The target is a DprA winged helix domain-containing protein from an Acidobacteriota bacterium, possibly a single domain of it. The site is almost entirely helical, with hydrophobic side chains among polar and charged ones.

Target sequence: MPPEADVMRRPQANFDALLQRIRTDYVETPGLRLTLAQAQRLWDLDRNACLVVLAALVDDHFLRREPDGRYVRAESSAASGSVA

The binder is a nanobody (VHH), starting as: QVQLVESGGGLVQPGGSLRLSCAASGFTLTSYSMYWVRQAPGKGPEWLSHMSRSGGDIKYTDSVKGRFTISRDNAKNTLYLQMNSLKPDDTAVYYCVAFGGRYSFKTYWGQGTQVTVSS

This is the structural model for those sequences.
């Protein structure tokens, strides 16, 4: 199977795997705070792809963007409304 | 039961225009971030355009900025990509993608529509 056969497949599986990796990284490293550049390096993404993924995760409320431009888990804001 | 169906692709001459449609069913478009993605033969996927759930944040990759316009019609639950000034390099399968919702972190893709730009 030639290496370039993957680019002829639907890209959904590759992107879903990326999303799972990103979720795992934030879940398994509490307090992870990434700039765009750090995220690009960590996940080996070009700038456009990385912005797309991060914007999607912010729009979905998994991440939030801090005023300094870093991306963090948004879980703490959702949890504060349910504290016993 | 979420489904996205793209249409409007076809053969067009360089400099021409096409309007792609993406009809969604089983969910409301305004609950998801929406994207257009294309994949040319022998190449990796290229993310072209994004529209946030509110519709207020719209982005384009540099290769299509100024030529392509993403929009939606909420009453028809349909996303659009207006493509102007088409070039042979725009030849690809074009996909509509929905992302997010209900903590699944899954993407939903249509089957794609072929756009061929050739004289």
């Amino acid at each position: 199977m030639p290496p370039e056969a993957d680019v002829m497949r639907r890209p959904q599986a590759n992107f879903d795997a990326l999303l799972q990796r990103i979720r795992t990284d934030y879940v398994e490293t509490p307090g992870l705070r990434l700039t765009l550049a750090q995220a690009q390096r960590l996940w080996d993404l070009d700038r456009n792809a990385c912005l797309v993924v991060l914007a999607a995760l912010v729009d979905d409320h998994f991440l939030r963007r801090e005023p300094d431009g870093r991306y963090v888990r948004a879980e703490s804001s959702a949890a504060s409304g349910s504290v016993a | 039961q979420v489904q996205l169906v793209e249409s409007g692709g076809g053969l067009v001459q360089p400099g021409g225009s096409l309007r792609l449609s993406c009809a969604a069913s089983g969910f409301t478009l305004t609950s998801y971030s929406m994207y257009w993605v294309r994949q040319a033969p022998g190449k990796g996927p290229e993310w072209l355009s994004h529209m946030s759930r509110s519709g207020g944040d719209i982005k384009y990759t540099d290769s299509v900025k100024g030529r392509f316009t993403i929009s939606r019609d909420n009453a028809k639950n349909t996303l659009y990509l207006q493509m102007n000034s088409l070039k042979p390099d725009d030849t690809a399968v074009y996909y509509c993608v929905a992302f997010g919702g209900r903590y699944s972190f899954k993407t939903y893709w249509g089957q794609g529509t072929q756009v061929t730009v050739s004289s």

Numbering runs sequentially along each chain, without an antibody scheme. Nothing here has been assayed; structures and effects on binding are all predictions.

## Step 1: S52N

S52N is predicted to be about equivalent to the starting design. In CDR2, serine and asparagine alike only graze target D59, so serine stays.

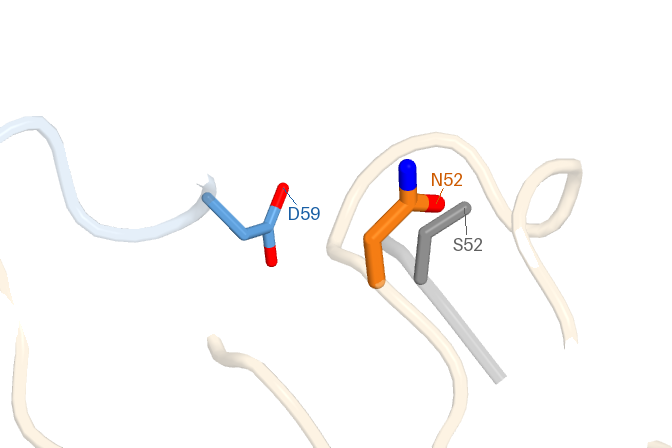
S52N beside target D59, with the old side chain gray, the new one orange and target residues blue. In every panel, a dashed line is a polar contact in that particular model; the discussion ignores those that don't recur across predictions.

## Step 2: G100N

Relative to the starting design, G100N seems to leave predicted complex formation unaffected. This CDR3 position only brushes target D60 with or without a side chain, and glycine stays.

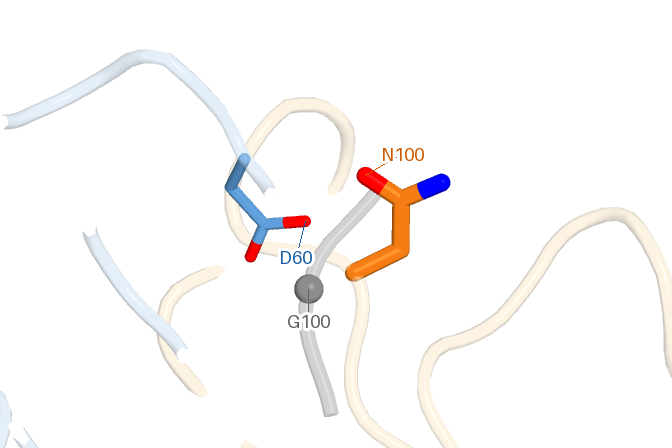
G100N beside target D60.

## Step 3: H50Y

H50Y appears to improve predicted binding and is kept. The CDR2 histidine hardly reaches target A55, whereas tyrosine lies against target V52, A55 and A56 and hydrogen-bonds to the A55 backbone. Alanines leave a helix surface accessible, which probably suits the longer ring and its hydroxyl. Hydrogen bonds shift elsewhere too, with binder D62 replacing binder W47 as a partner for target N48.

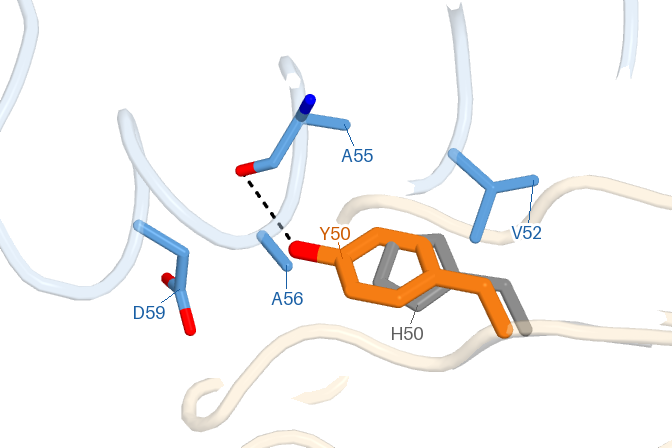
H50Y with target V52, A55, A56 and D59.

## Step 4: T107S

T107S probably makes a better binder, by prediction, and is carried forward. In CDR3, serine preserves threonine's hydrogen bonds to target Q12 and D16, adds a backbone bond to that aspartate and rests against target F15. Losing the methyl may let the loop settle, though threonine makes these same contacts in the starting design.

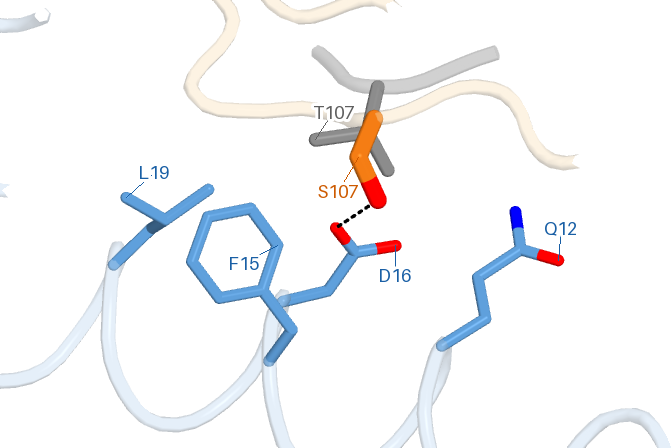
T107S with target Q12, F15, D16 and L19.

## Step 5: S52E and G100S

Predicted binding after S52E and G100S is sharply reduced, and neither is kept. Binder S52, by now in contact with target D59, gives way to a carboxylate beside that aspartate, and binder Y50 loses its hold on target V52 and A55. Binder S100 does gain a hydrogen bond to target D60. Repulsion at position 52 is a plausible cause, but neither replacement is tested alone.

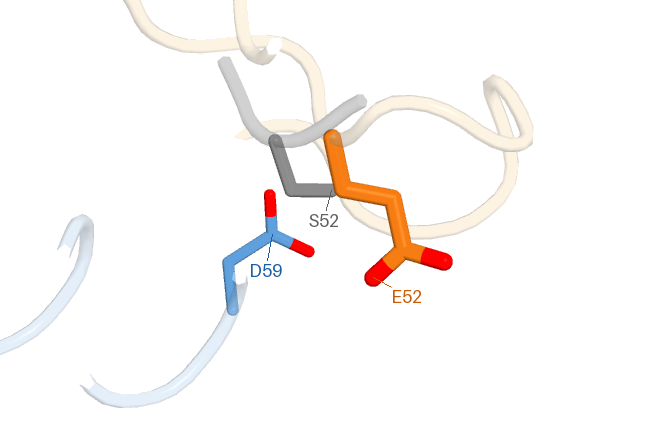
S52E beside target D59.

## Step 6: S33L and F99Y

S33L with F99Y is predicted to bind far more weakly than the best design so far, and both are dropped. Beforehand, S33 in CDR1 hydrogen-bonds to target D59, and F99 in CDR3 sits against target L19, A56 and L57. The variant cannot be placed reliably, so a lost hydrogen bond or a hydroxyl forced among hydrophobic residues can only be guesses.

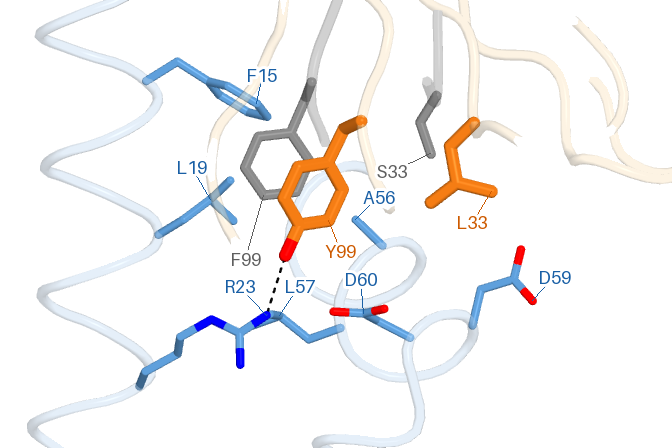
S33L and F99Y with target residues including L19, A56, L57 and D59.

## Step 7: F105E

Relative to the best design so far, F105E seems to strongly disfavor the modelled complex and is discarded. The CDR3 phenylalanine nestles among target L19, R23, L57 and F62, with a backbone hydrogen bond to target Q20. Glutamate finds no lasting contact despite the nearby arginine, presumably because the patch is mostly nonpolar.

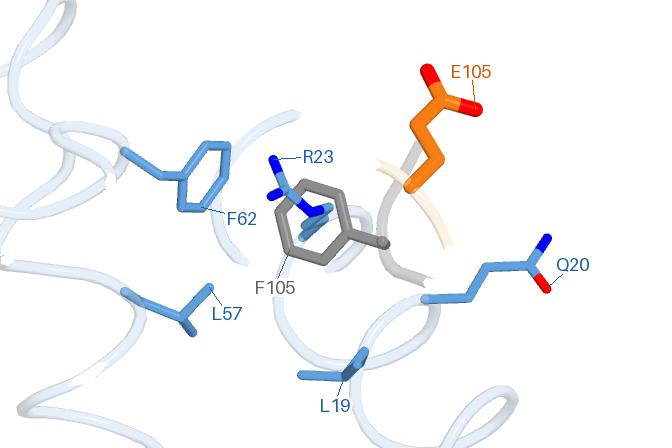
F105E with target L19, Q20, R23, L57 and F62.

## Step 8: F105L

F105L appears to impair predicted binding severely, so phenylalanine stays. Of the ring's partners, leucine retains only target R23. Hydrophobicity alone seems insufficient; spanning this patch probably takes the ring's reach and flat face.

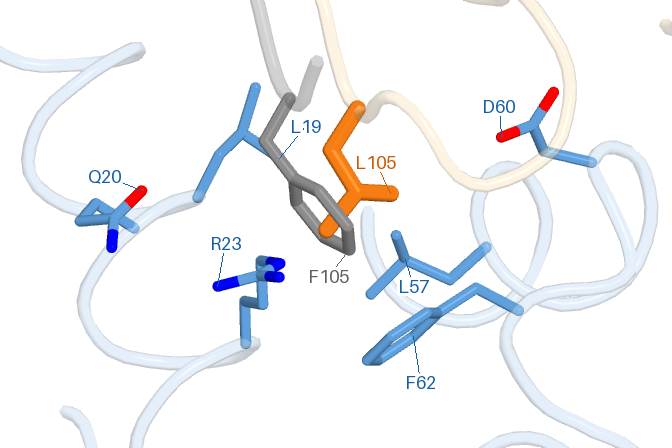
F105L with target residues including L19, R23, L57 and F62.

## Step 9: R53K and G100D

R53K with G100D is computed to be a likely improvement, and both are kept. In CDR2, arginine forms salt bridges to target D59 and D60. Lysine retains the latter bridge, stays against target D59 and adds a hydrogen bond to its backbone. Binder D100 brings a like charge near target D60, which glycine only brushed. These contacts do not readily explain the gain, and neither replacement can be credited alone.

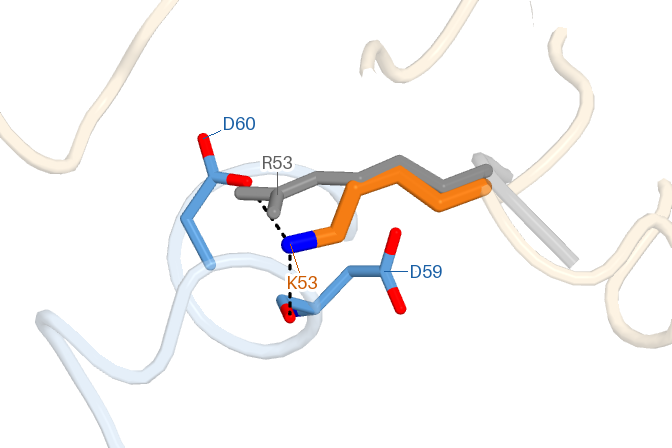
R53K with target D59 and D60.

## Step 10: G101L and S107L

Predicted binding after G101L and S107L falls steeply, and the pair is dropped. In CDR3, G101 makes a backbone hydrogen bond to target D60, while S107 bonds to target Q12 and D16. The leucines may crowd these close approaches, but the variant yields no dependable arrangement to inspect.

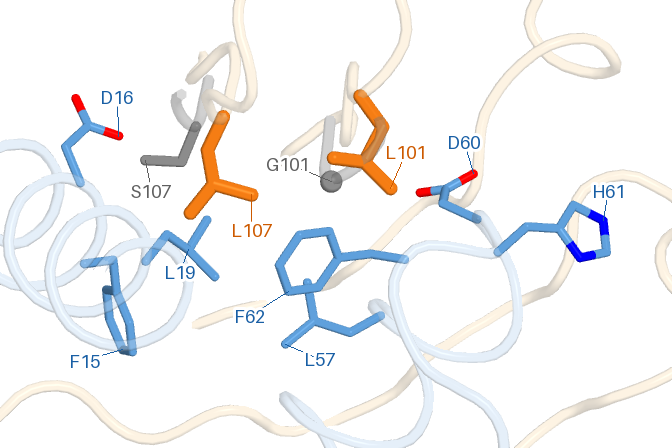
G101L and S107L with target residues including F15, D16, L57 and D60.

## Step 11: Y50H and K53R

Y50H with K53R, a double reversion, is predicted to be far weaker than the best design so far and is not kept. Histidine gives up tyrosine's contacts with target V52, A55 and A56. Arginine still pairs with target D60 but makes less contact with target D59. The loss fits step 3, though its division between the two replacements is unknown.

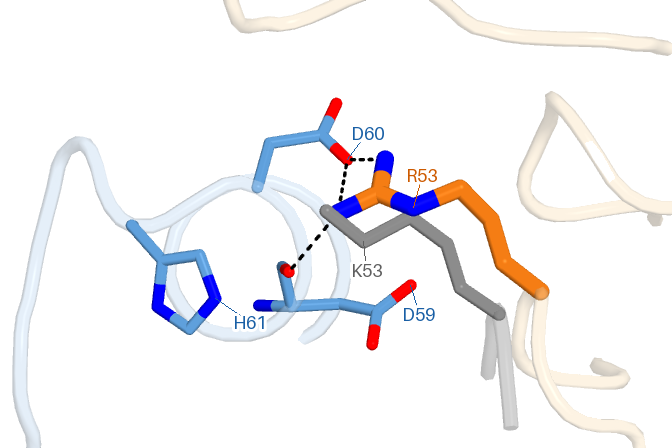
K53R with target D59, D60 and H61.

## Step 12: Y50H and F105L

Relative to the best design so far, Y50H with F105L seems to greatly disfavor predicted complex formation, so both are discarded. Histidine has no stable contact, and leucine reaches target L19 and R23 but misses target L57 and F62. Each residue fares worse in an earlier single comparison, so both probably contribute.

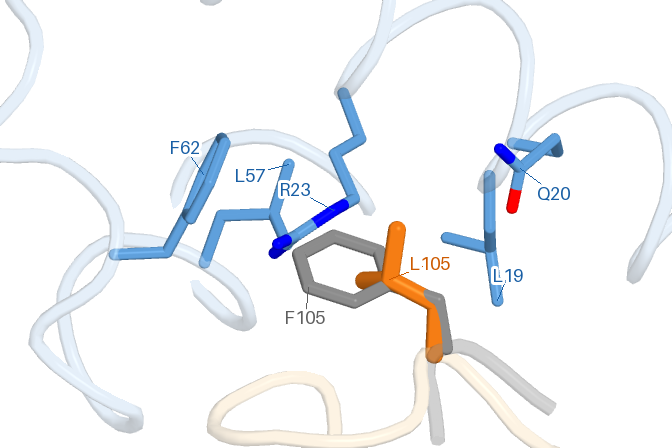
F105L with target L19, Q20, R23, L57 and F62.

## Step 13: G101S

G101S appears to have essentially no effect on predicted binding, and glycine stays. Serine keeps the backbone hydrogen bond to target D60 and adds a side-chain bond and packing there. The new bond may only repay the cost of displacing water.

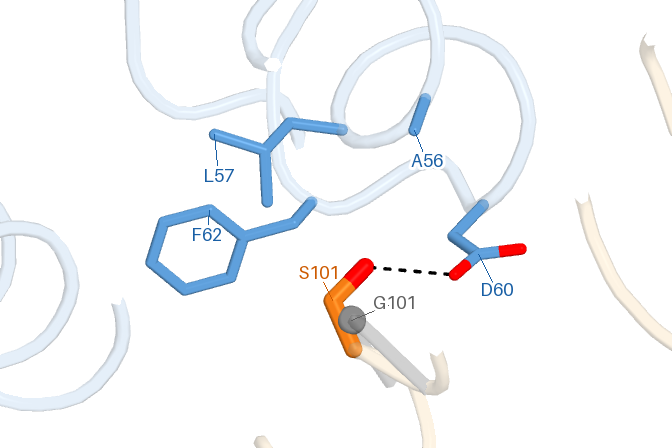
G101S with target A56, L57, D60 and F62.

## Step 14: S52N and G101S

S52N with G101S probably gives a better binder in the model, and both are carried forward. Binder N52 hydrogen-bonds to and rests against target D59, which serine only grazed, while binder S33 loses its bond to that aspartate. Binder S101 engages target D60 as in step 13. Each replacement is neutral alone, so they may cooperate, or asparagine may benefit from changes adopted since step 1.

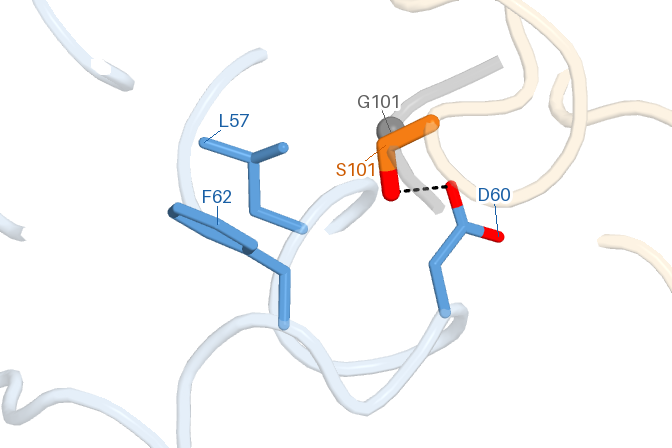
G101S with target L57, D60 and F62.

## Step 15: S31D and Y35N

Predicted binding after S31D and Y35N is tentatively unchanged, and neither CDR1 replacement is kept. Position 31 has no persistent contact either way. Binder Y35 lies against target V52 and bonds to its backbone, whereas asparagine scarcely reaches it, suggesting those contacts are dispensable.

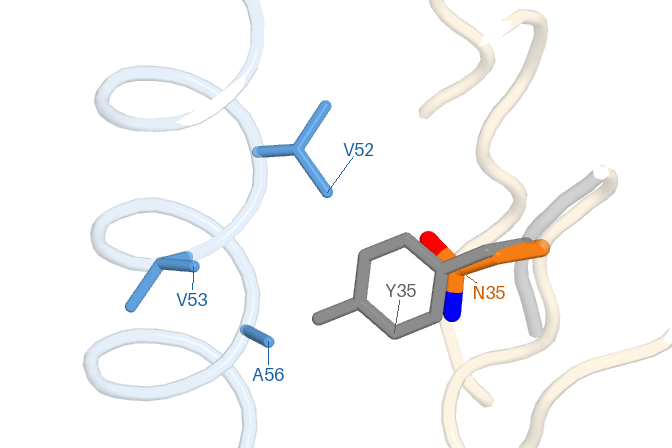
Y35N with target V52, V53 and A56.

## Step 16: Y35N

Y35N alone is predicted to be about equivalent to the best design so far, and tyrosine stays. The hold on target V52 again fades, while binder F99 trades target L57 for target F15. S31D is therefore unlikely to be masking a penalty in step 15.

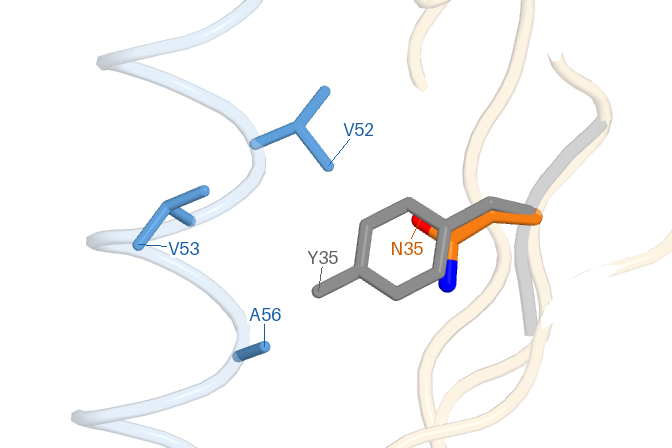
Y35N beside target V52, V53 and A56.

## Step 17: F105S

Relative to the best design so far, F105S seems to strongly disfavor the computed complex and is dropped. Serine touches target L19 and Q20 and hydrogen-bonds to the latter, but abandons the ring's contacts with target R23, L57 and F62. A polar bond apparently cannot replace that coverage.

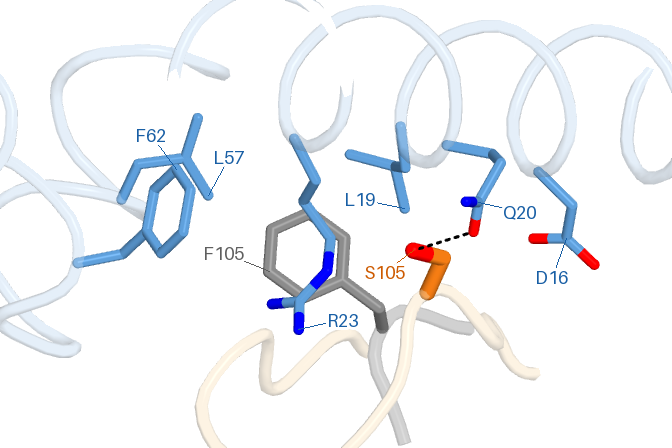
F105S with target residues including L19, Q20, R23, L57 and F62.

## Step 18: S104N

S104N appears to make no real difference to predicted binding and is not kept. The CDR3 serine just skims target Q20; asparagine gains a backbone hydrogen bond there and a bond to target R23. Binder K53 meanwhile loses packing against target D59, which may offset the additions.

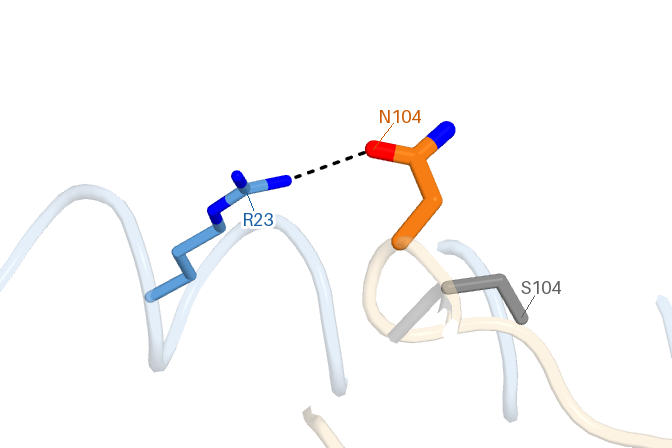
S104N beside target R23.

## Step 19: S107L

S107L probably makes a much worse binder, by prediction, and serine stays. Leucine contacts target F15 and L19 but forfeits the hydrogen bonds to target Q12 and D16, and binder K53 loosens from target D59. Taken with step 4, this suggests the position needs a small, polar side chain.

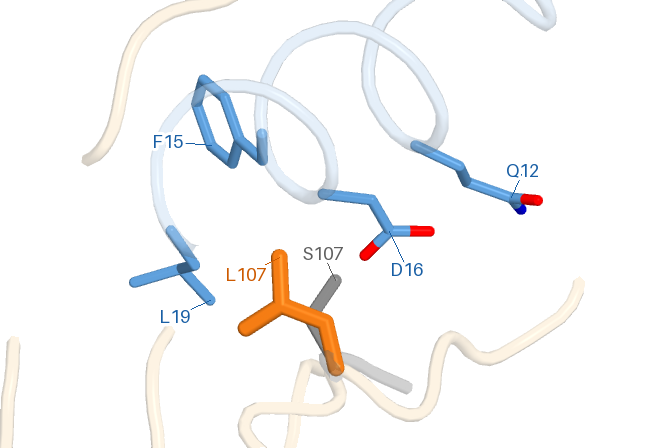
S107L with target Q12, F15, D16 and L19.

## The resulting design

The best design overall comes from step 14 and carries H50Y, S52N, R53K, G100D, G101S and T107S. It is predicted to bind far better than the start, with a confidently modelled interface.

Final sequence: QVQLVESGGGLVQPGGSLRLSCAASGFTLTSYSMYWVRQAPGKGPEWLSYMNKSGGDIKYTDSVKGRFTISRDNAKNTLYLQMNSLKPDDTAVYYCVAFDSRYSFKSYWGQGTQVTVSS

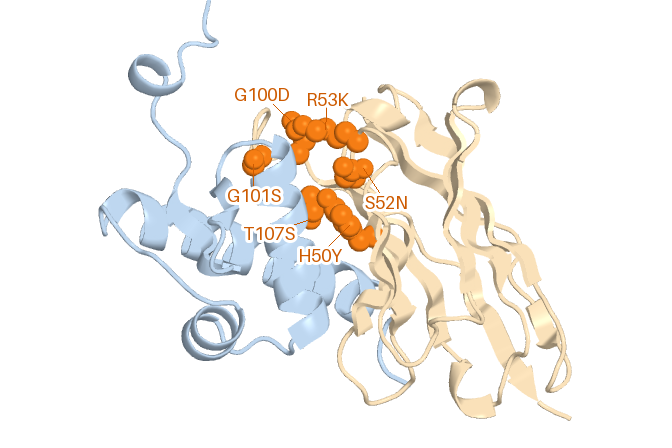
The whole final complex, with the target pale blue, the binder pale orange and side chains that differ from the start as orange spheres.

## What this target wants

The predictions favor aromatic rings over the target's nonpolar patches: phenylalanine at binder position 105 against target L19, R23, L57 and F62, and tyrosine at 50 along target V52, A55 and A56. At binder position 107 they favor serine, bonded to target Q12 and D16. Binder W47, F99 and W109 also cover hydrophobic surface, though none is tested individually.

Around target D59 and D60, the favored binder combination is N52, K53, D100 and S101. These arrive in pairs, so their separate worth is uncertain. The replacements tried at binder positions 31, 35 and 104 matter little, and an extra hydrogen bond does not guarantee a predicted gain.

The predictions argue against glutamate, leucine or serine at binder position 105, histidine at 50 and leucine at 107. With less certainty about which partner is responsible, they also disfavor S52E with G100S, and S33L with F99Y.